Working through nanobody substitutions against a DUF5615 family PIN-like protein

The target is a DUF5615 family PIN-like protein from Bacteroidota, possibly a single domain of it. Its site is a loop and the helices on either side, where hydrophobic side chains mix with several glutamates. The binder is a 117-residue nanobody. All structures and binding effects here are computed, not measured, and may be mistaken.

Target sequence: MKILFDQNISFRLVNRVKDIFPLAHQVREVGIENFSDREIWLYAQKENYIIVTFDSDFYDFSVIWGQPPKIILIKSFNQTSDNIEGLLRKHLKTIHAFSEDEELACLEIIDRASKK

Starting nanobody: QVQLVESGGGLVQAGGSLRLSCAASGITFRLAFMAWYRQDPGKQRALVARILQVGMTKYDDSVKGRFTISRDNAKNTVHLQMNSLKPEDTAVYYCNAREIGSEEDYWGQGTQVTVSS

Folding the sequences together gives this model.
């Protein structure tokens, strides 16, 4: 599966998860950092990316227009690269099942910051 | 070894047209996104137009409807057709390239565009 990380997700994180998402890029790596959210949506649709984002605007697009592209929305108060990497690895099986689902347009990954 | 060579700049009267060209070598052009930037004295380079490897384009609002970016993958060239030129379009124009999966920008040496009133 091809993962497109939005601009708010650090390039350092993208590099660290290449073992589980070898085709992952951040929006700057595909030349669309100057594009609107709607234009990024259309790029992801055309190029068969799943968008990983903190931005609920992409969730709203999935409600209005469906898939493709699929959206993974991460809801966390702790947006450090270490924490987000941990969330992606923890939910890796769910992400793979979601990527193969023919109906679901959005997956929400909710981080409950009050743990351990 | 990446080389970007601009041509087509010059002096033109307001309302006229110019066609900028950029020949690229040392990159995998089909995987590159190409752009034109402009630079005014004392300012940072500003995006004028970009064309992705897949053909999607982005324009600065000030040039929409007047400028058209295009690419020829067979000749490894990118073009900027500049119509209805205004004195405000006077600047040095730079070709820019970046390959998919990279943050590294490559730049040409620039070509002067001068629009006289």
């Amino acid at each position: 599966m091809k993962i497109l990380f939005d601009q708010n997700i650090s390039f350092r994180l993208v590099n660290r998860v290449k073992d589980i998402f070898p085709l992952a890029h951040q929006v700057r790596e595909v030349g669309i950092e100057n594009f609107s959210d709607r234009e990024i949506w259309l790029y992801a649709q055309k190029e068969n990316y799943i968008i990983v984002t903190f931005d609920s605007d992409f969730y709203d697009f999935s409600v209005i227009w469906g898939q493709p592209p699929k959206i993974i929305l991460i809801k966390s108060f702790n947006q450090t690269s270490d924490n987000i990497e941990g969330l992606l690895r923890k939910h890796l099986k769910t992400i793979h099942a979601f990527s193969e689902d023919e109906e679901l347009a959005c997956l929400e990954i909710i981080d409950r910051a009050s743990k351990k | 070894q990446v080389q970007l060579v601009e041509s087509g700049g010059g002096l033109v009267q307001a309302g006229g047209s110019l066609r900028l060209s950029c020949a690229a070598s040392g990159i995998t052009f089909r995987l590159a996104f190409m752009a034109w930037y402009r630079q005014d004295p004392g300012k940072q380079r500003a995006l004028v137009a970009r064309i992705l490897q897949v053909g999607m384009t982005k324009y600065d609002d000030s040039v929409k409807g007047r400028f058209t970016i295009s690419r020829d993958n067979a000749k490894n060239t990118v073009h900027l057709q500049m119509n209805s030129l205004k004195p405000e379009d006077t600047a040095v124009y730079y070709c820019n390239a970046r390959e998919i999966g990279s943050e590294e920008d490559y730049w040409g040496q620039g070509t002067q565009v001068t629009v006289s009133s």

Numbering runs sequentially along each chain, with no antibody scheme, and substitutions are always in the nanobody. At the start, its CDR2 lies across the target's Gly31 to Phe35 loop and the helix carrying Glu39, Tyr43, Lys46 and Glu47. CDR3 works around the target's His25 and Arg28 to Val30, and Phe33 of CDR1 rests on the target's Glu29 to Gly31. Each mutant is made from the running best and compared with it.

The first mutant carries L31R, Q53P and V54T, and its predicted affinity is far lower. Binder Val54 packed on target Glu47 and made a backbone hydrogen bond to target Lys46, while the other two positions contributed little. Proline could distort CDR2, but the model cannot place the mutant reliably, so no new contacts test that idea.

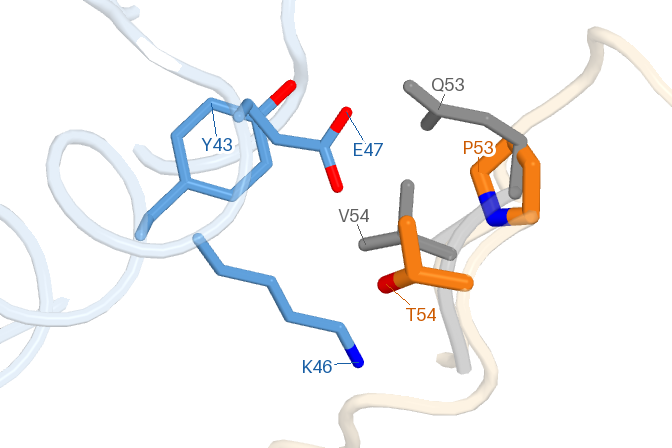
V54T and Q53P beside target Tyr43, Lys46 and Glu47, with old side chains gray, new ones orange and target residues blue. Only one of the repeated predictions is pictured each time, with dashes for its possible hydrogen bonds; the text counts only contacts that most of the models share.

T57L with R98K comes out far behind in the prediction. Binder Thr57 only grazed the target, but Arg98 formed a salt bridge with target Glu33 and a hydrogen bond to the backbone of target Arg28. Lysine keeps the charge but may not span both partners, though no dependable complex emerges to check.

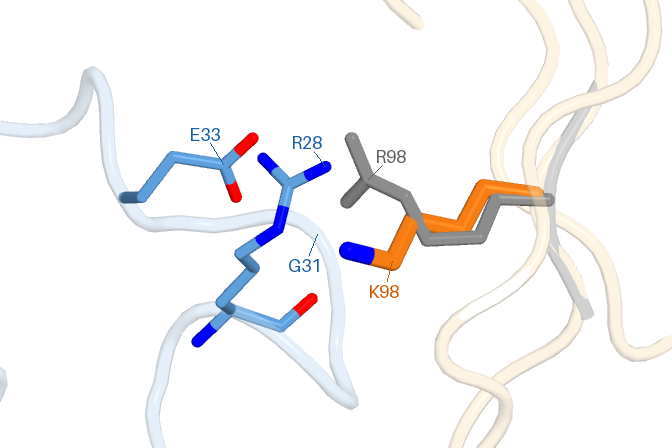
R98K laid onto the earlier design's pose, near target Arg28, Gly31 and Glu33.

With V54P and R98I, the modelled interface deteriorates severely, and the binding position is again uncertain. Isoleucine cannot make the salt bridge to target Glu33, and proline constrains a backbone that was hydrogen bonded to target Lys46. Either could be responsible.

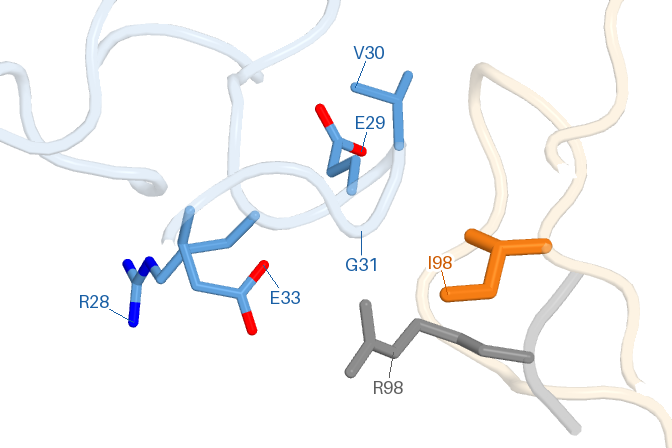
R98I with target Arg28 to Gly31 and Glu33.

The combination of R50Y, V54I and G101K is predicted to be strongly deleterious. Binder Arg50 also paired with target Glu33, and tyrosine gives up that charge. The backbone of binder Gly101 bonded to that of target Glu29. With no trustworthy new arrangement, the effects cannot be separated.

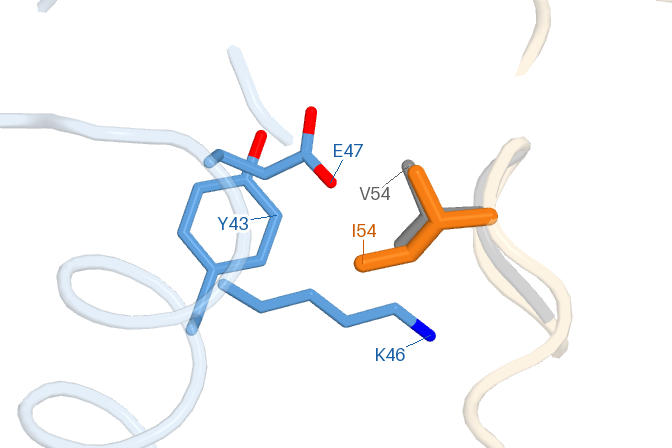
V54I overlaid on the earlier pose, near target Tyr43, Lys46 and Glu47.

F33Y plus K58R is much less likely to bind, by the model. Binder Phe33 lay on target Glu29 to Gly31, and Lys58 lay along target Phe35 while pairing with Glu39. Both replacements are conservative but larger, so crowding is possible, although the docking is too uncertain to tell.

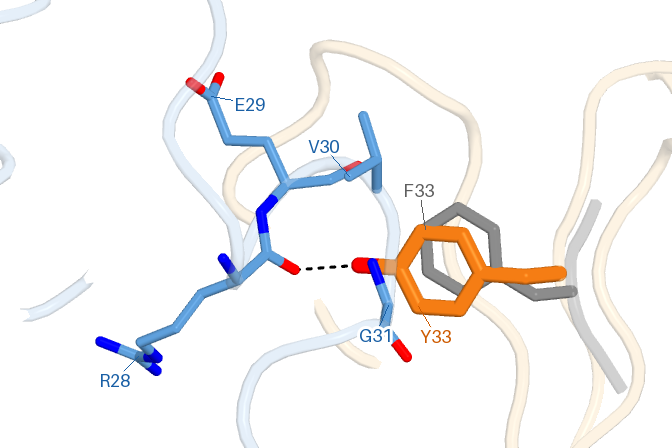
F33Y beside target Arg28 to Gly31.

Predicted affinity falls steeply for M56I, T57L, R98Y and G101L together. Binder Met56 packed on target Tyr43, which the shorter isoleucine may not reach, and tyrosine cannot replace the charge Arg98 offered target Glu33. No credible complex is available to confirm either.

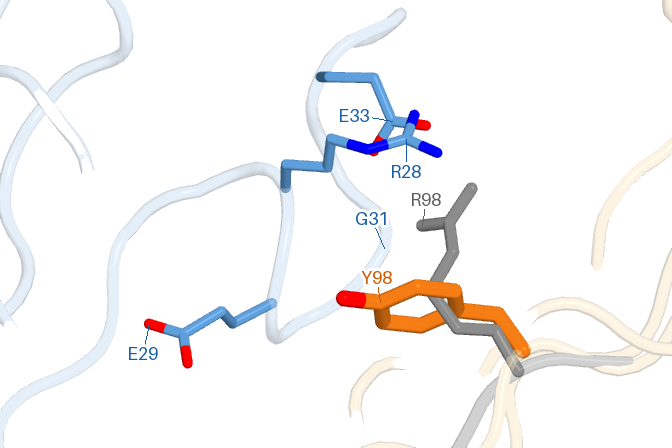
R98Y placed on the earlier pose, with target Arg28, Glu29, Gly31 and Glu33.

The mutant with F33N, V54I, R98L and S102A comes out behind in the prediction. The binder's Asn33 trades ring packing for a hydrogen bond to the target's Val30 backbone, Ile54 adds packing on target Tyr43, and Ala102 makes no lasting contact. Leu98 rests on target Val30 but cannot pair with Glu33, and binder Arg50 loses its bridge to that glutamate too. Leaving this charge unpaired plausibly outweighs the gains.

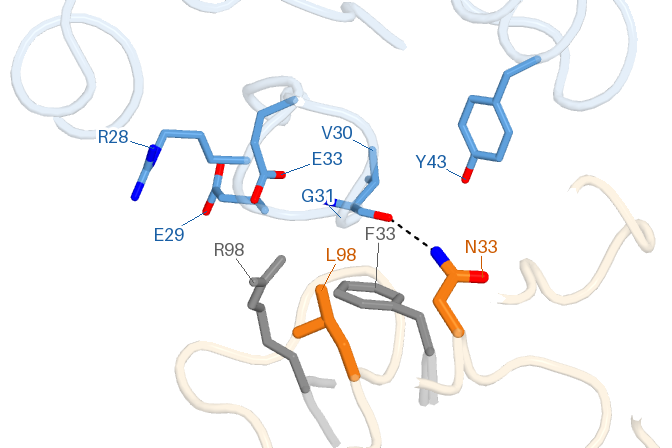
R98L and F33N with target Arg28 to Gly31, Glu33 and Tyr43.

Combining F33L, T57Q, G101S and D105G makes the modelled interface deteriorate sharply. The changes remove the ring lying on target Glu29 to Gly31 and the salt bridge from binder Asp105 to target Arg28. The mutant finds no clear placement, so the cause stays open.

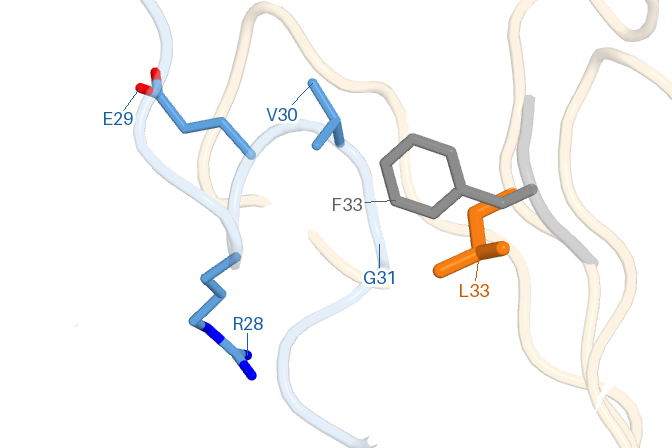
F33L superimposed on the earlier pose, beside target Arg28 to Gly31.

F33S and S102P are predicted to be highly deleterious as a pair. Binder Ser102 only brushed the target, but proline there might disturb the neighbouring Gly101 backbone bond to target Glu29. Serine also covers much less than Phe33 did. Both ideas are guesses without a reliable structure.

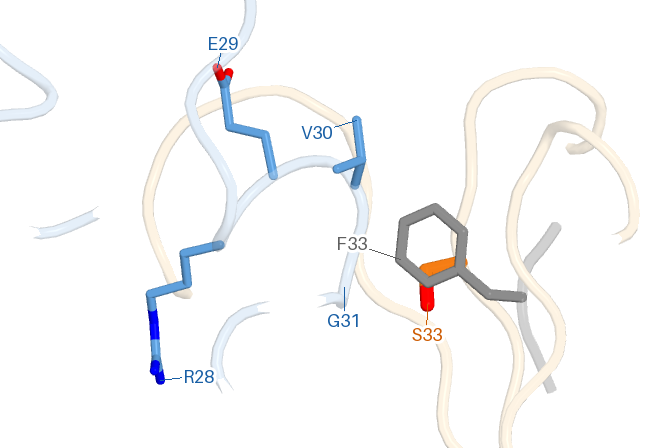
F33S near target Arg28 to Gly31.

For F33A with I100V, predicted affinity is lower. Binder Phe33 and Ile100 both packed on target Val30, with Ile100 also reaching His25. Shrinking both probably leaves this patch poorly covered, though the new binding geometry is uncertain.

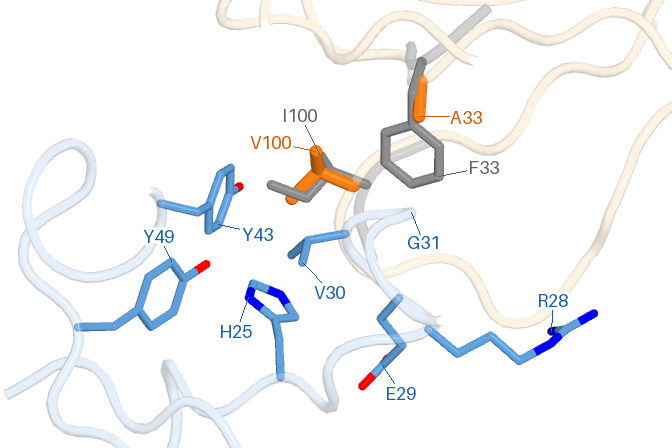
I100V and F33A with target His25, Arg28 to Gly31, Tyr43 and Tyr49.

With F33T and R50K, the modelled interface improves, and this mutant becomes the running best. Binder Thr33 only skims target Val30 and Gly31, so the ring is evidently dispensable in this setting. Lys50 keeps the salt bridge to target Glu33 and adds hydrogen bonds to the target's Gly31 backbone and Asn34. Its compact charged tip seems well suited to this loop, although the two substitutions are not tested apart.

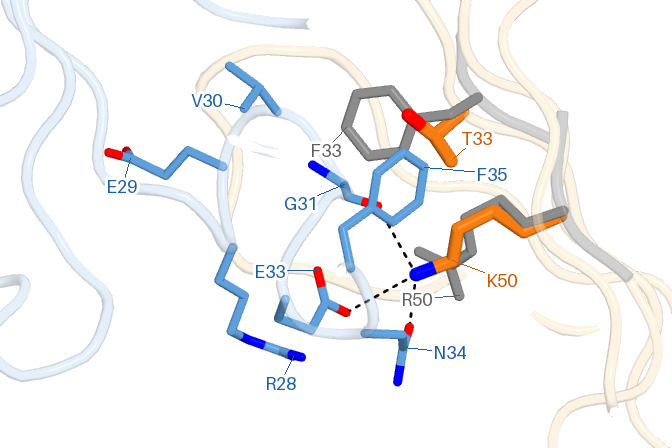
R50K and F33T with target Arg28 to Gly31 and Glu33 to Phe35.

L31R, V54I, I100E and G101F together come out ahead in the prediction, and all are carried forward. Binder Phe101 preserves the backbone bond to target Glu29 and lays a ring on target His25 and Val30, apparently taking over as Glu100 gives up the packing Ile100 had on Val30. Ile54 packs on target Tyr43 and Glu47 as valine did, without the backbone bond to Lys46, and binder Arg31 stays clear of the target. The added ring is the likeliest source of the gain, but it is not isolated.

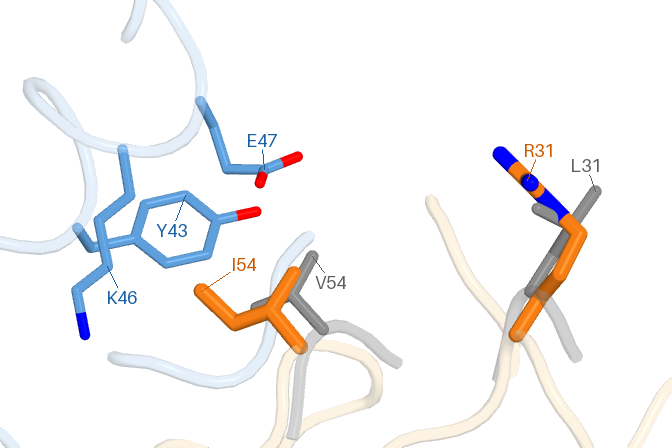
V54I and L31R, shown with target Tyr43, Lys46 and Glu47.

The mutant carrying I54D, K58L and F101T is far less likely to bind, by the model, which cannot settle on a complex. Aspartate would put negative charge near target Glu47, leucine cannot pair with target Glu39, and threonine lacks the ring that covered target His25 and Val30. Each is a plausible cost.

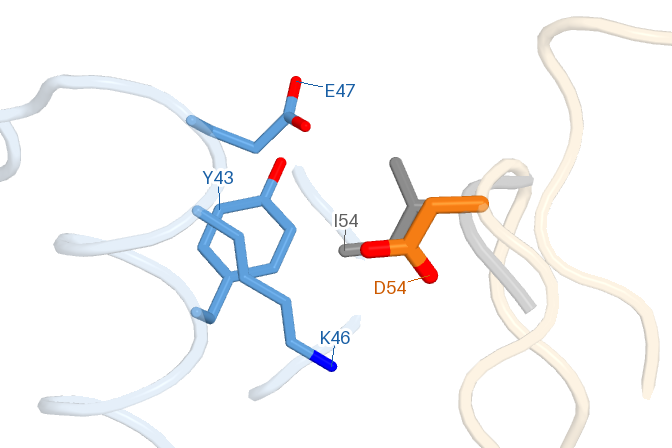
I54D laid onto the earlier pose, beside target Tyr43, Lys46 and Glu47.

Predicted affinity is higher with A32S, L52I and D105E, giving a new running best. Binder Ile52 touches the same target residues as leucine (Gly31, Ile32, Phe35 and Tyr43), Ser32 remains outside the interface, and Glu105 loses the salt bridge to target Arg28. Elsewhere, binder Met56 gains packing on target Glu39, and Lys58 replaces Leu47 against target Asn34. CDR2 may sit more snugly, but the contacts do not clearly explain the gain.

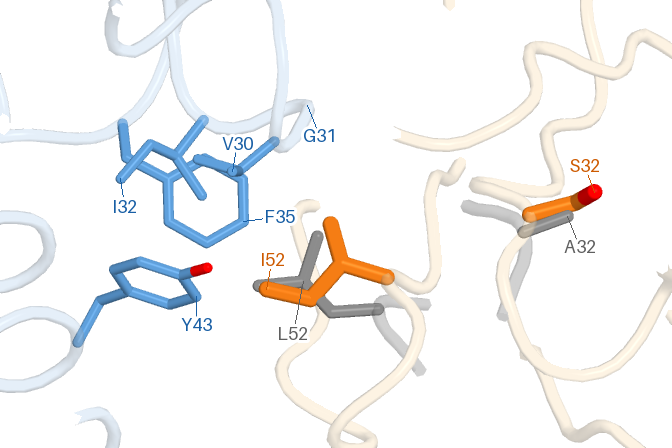
L52I and A32S with target Val30 to Ile32, Phe35 and Tyr43.

M56I with F101Y falls well behind in the prediction. Binder Tyr101 retains the contacts of phenylalanine, whereas Ile56 keeps only target Phe35 and loses Glu39 and Tyr43. That suggests the reach of methionine matters, although a cost from the added hydroxyl cannot be excluded.

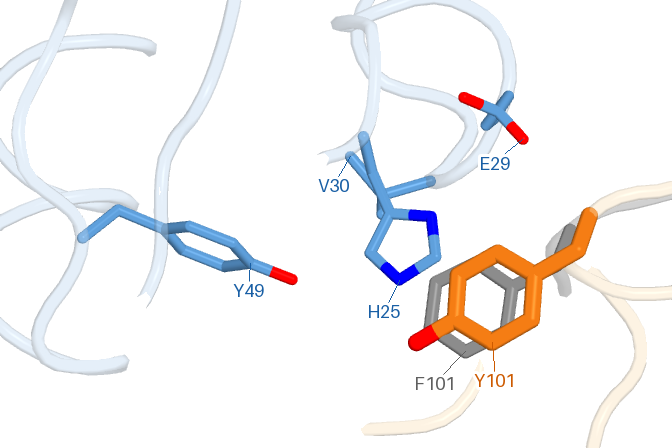
F101Y beside target His25, Glu29, Val30 and Tyr49.

The modelled interface deteriorates greatly with I52L, Q53P, F101L and E103V. Binder Leu52 has the same partners as isoleucine, and Pro53 loses only a glancing contact. Leu101 keeps target His25 and the backbone bond but no longer packs on Glu29 or Val30, and binder Ile54 and Lys58 each lose some packing. Val103 gains contact with target Phe11, Arg28 and Glu29, apparently too little to compensate.

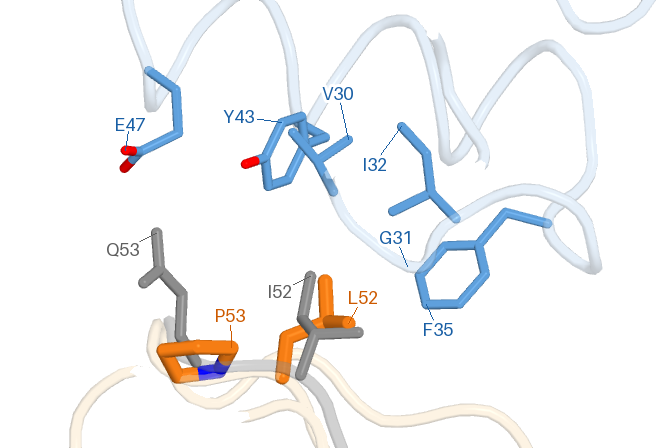
I52L and Q53P with target Val30 to Ile32, Phe35, Tyr43 and Glu47.

T33S, I52W, I54F and E100Y make binding much less likely in the model. Binder positions 33 and 100 were peripheral, but Ile52 and Ile54 both sat against target Tyr43. Large rings may overfill that space, though no convincing complex forms to show it.

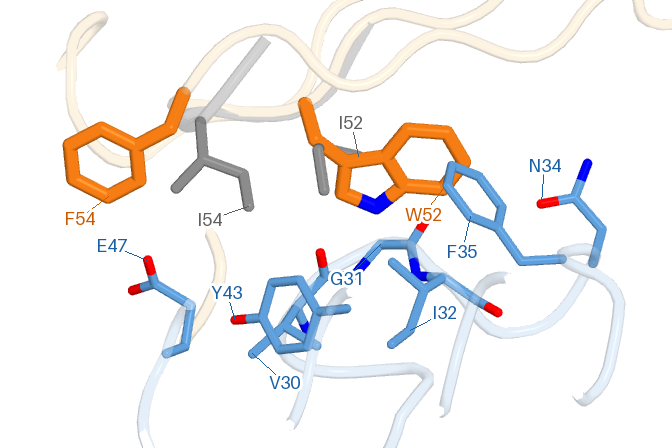
I54F and I52W overlaid on the earlier pose, with target Val30 to Ile32, Asn34, Phe35, Tyr43 and Glu47.

For K58T, R98Q and F101H, predicted affinity is much lower. Binder Thr58 still touches target Phe35 but loses Asn34 and the bridge to Glu39, and Gln98 loses the bridge to target Glu33. His101 gains a hydrogen bond to target His25 while giving up packing on Glu29 and Val30. The new bond seems a poor exchange for the lost charge pairs and packing.

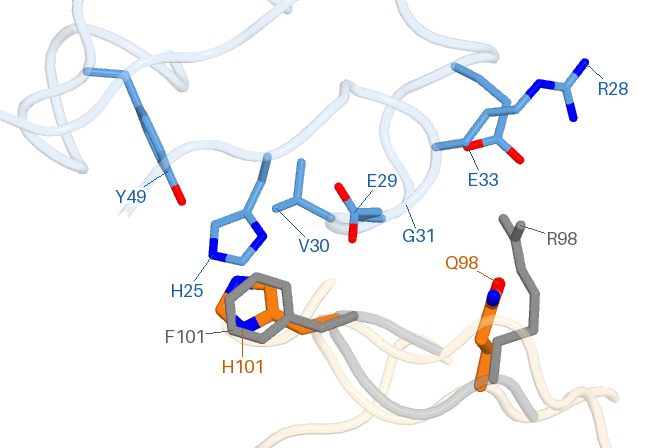
F101H and R98Q with target His25, Arg28 to Gly31, Glu33 and Tyr49.

The set I52V, Q53E and F101E is predicted to be severely deleterious. Binder Val52 holds only target Gly31, losing Ile32, Phe35 and Tyr43, and neither new glutamate keeps a stable contact. Binder Glu103 also ends up close to target Glu29. Lost packing and repulsion from an acidic surface probably both contribute.

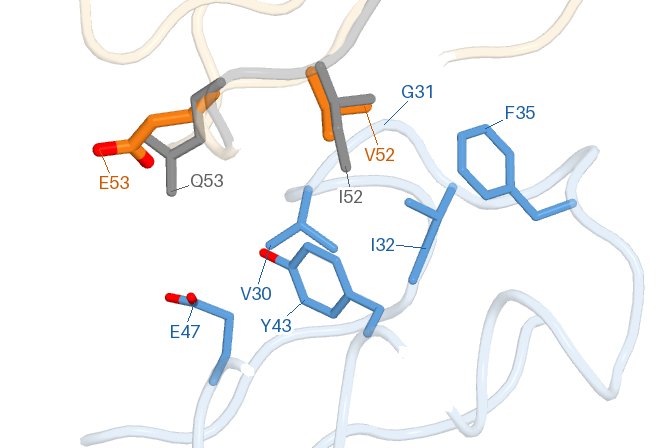
I52V and Q53E with target Val30 to Ile32, Phe35, Tyr43 and Glu47.

The best design overall carries L31R, A32S, F33T, R50K, L52I, V54I, I100E, G101F and D105E. It comes out far ahead of the start in the prediction, with a confidently modelled interface.

Final nanobody: QVQLVESGGGLVQAGGSLRLSCAASGITFRRSTMAWYRQDPGKQRALVAKIIQIGMTKYDDSVKGRFTISRDNAKNTVHLQMNSLKPEDTAVYYCNAREEFSEEEYWGQGTQVTVSS

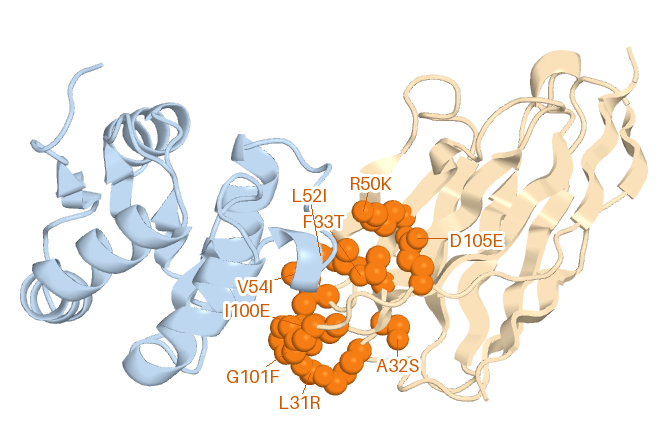
The whole final complex, with the target pale blue, the binder pale orange and side chains that differ from the start as orange spheres.

For this target, the predictions favor positive charges facing its glutamates: binder Lys50 and Arg98 at target Glu33, and binder Lys58 at target Glu39. Lys50 also hydrogen bonds to the target's loop. Between these charges, they favor medium-sized aliphatic side chains, with binder Ile52 on target Gly31, Ile32, Phe35 and Tyr43, binder Ile54 on target Tyr43, Lys46 and Glu47, and the longer Met56 spanning target Phe35, Glu39 and Tyr43. At binder position 101 they favor phenylalanine, covering target His25 and Val30 while its backbone bonds to Glu29.

The predictions argue against removing those positive charges, placing acids at binder positions 54 or 101, putting valine or tryptophan at 52, shortening Met56, and introducing proline into the contacting loops. Every mutant combines several substitutions, so each of these preferences is an inference from groups of changes.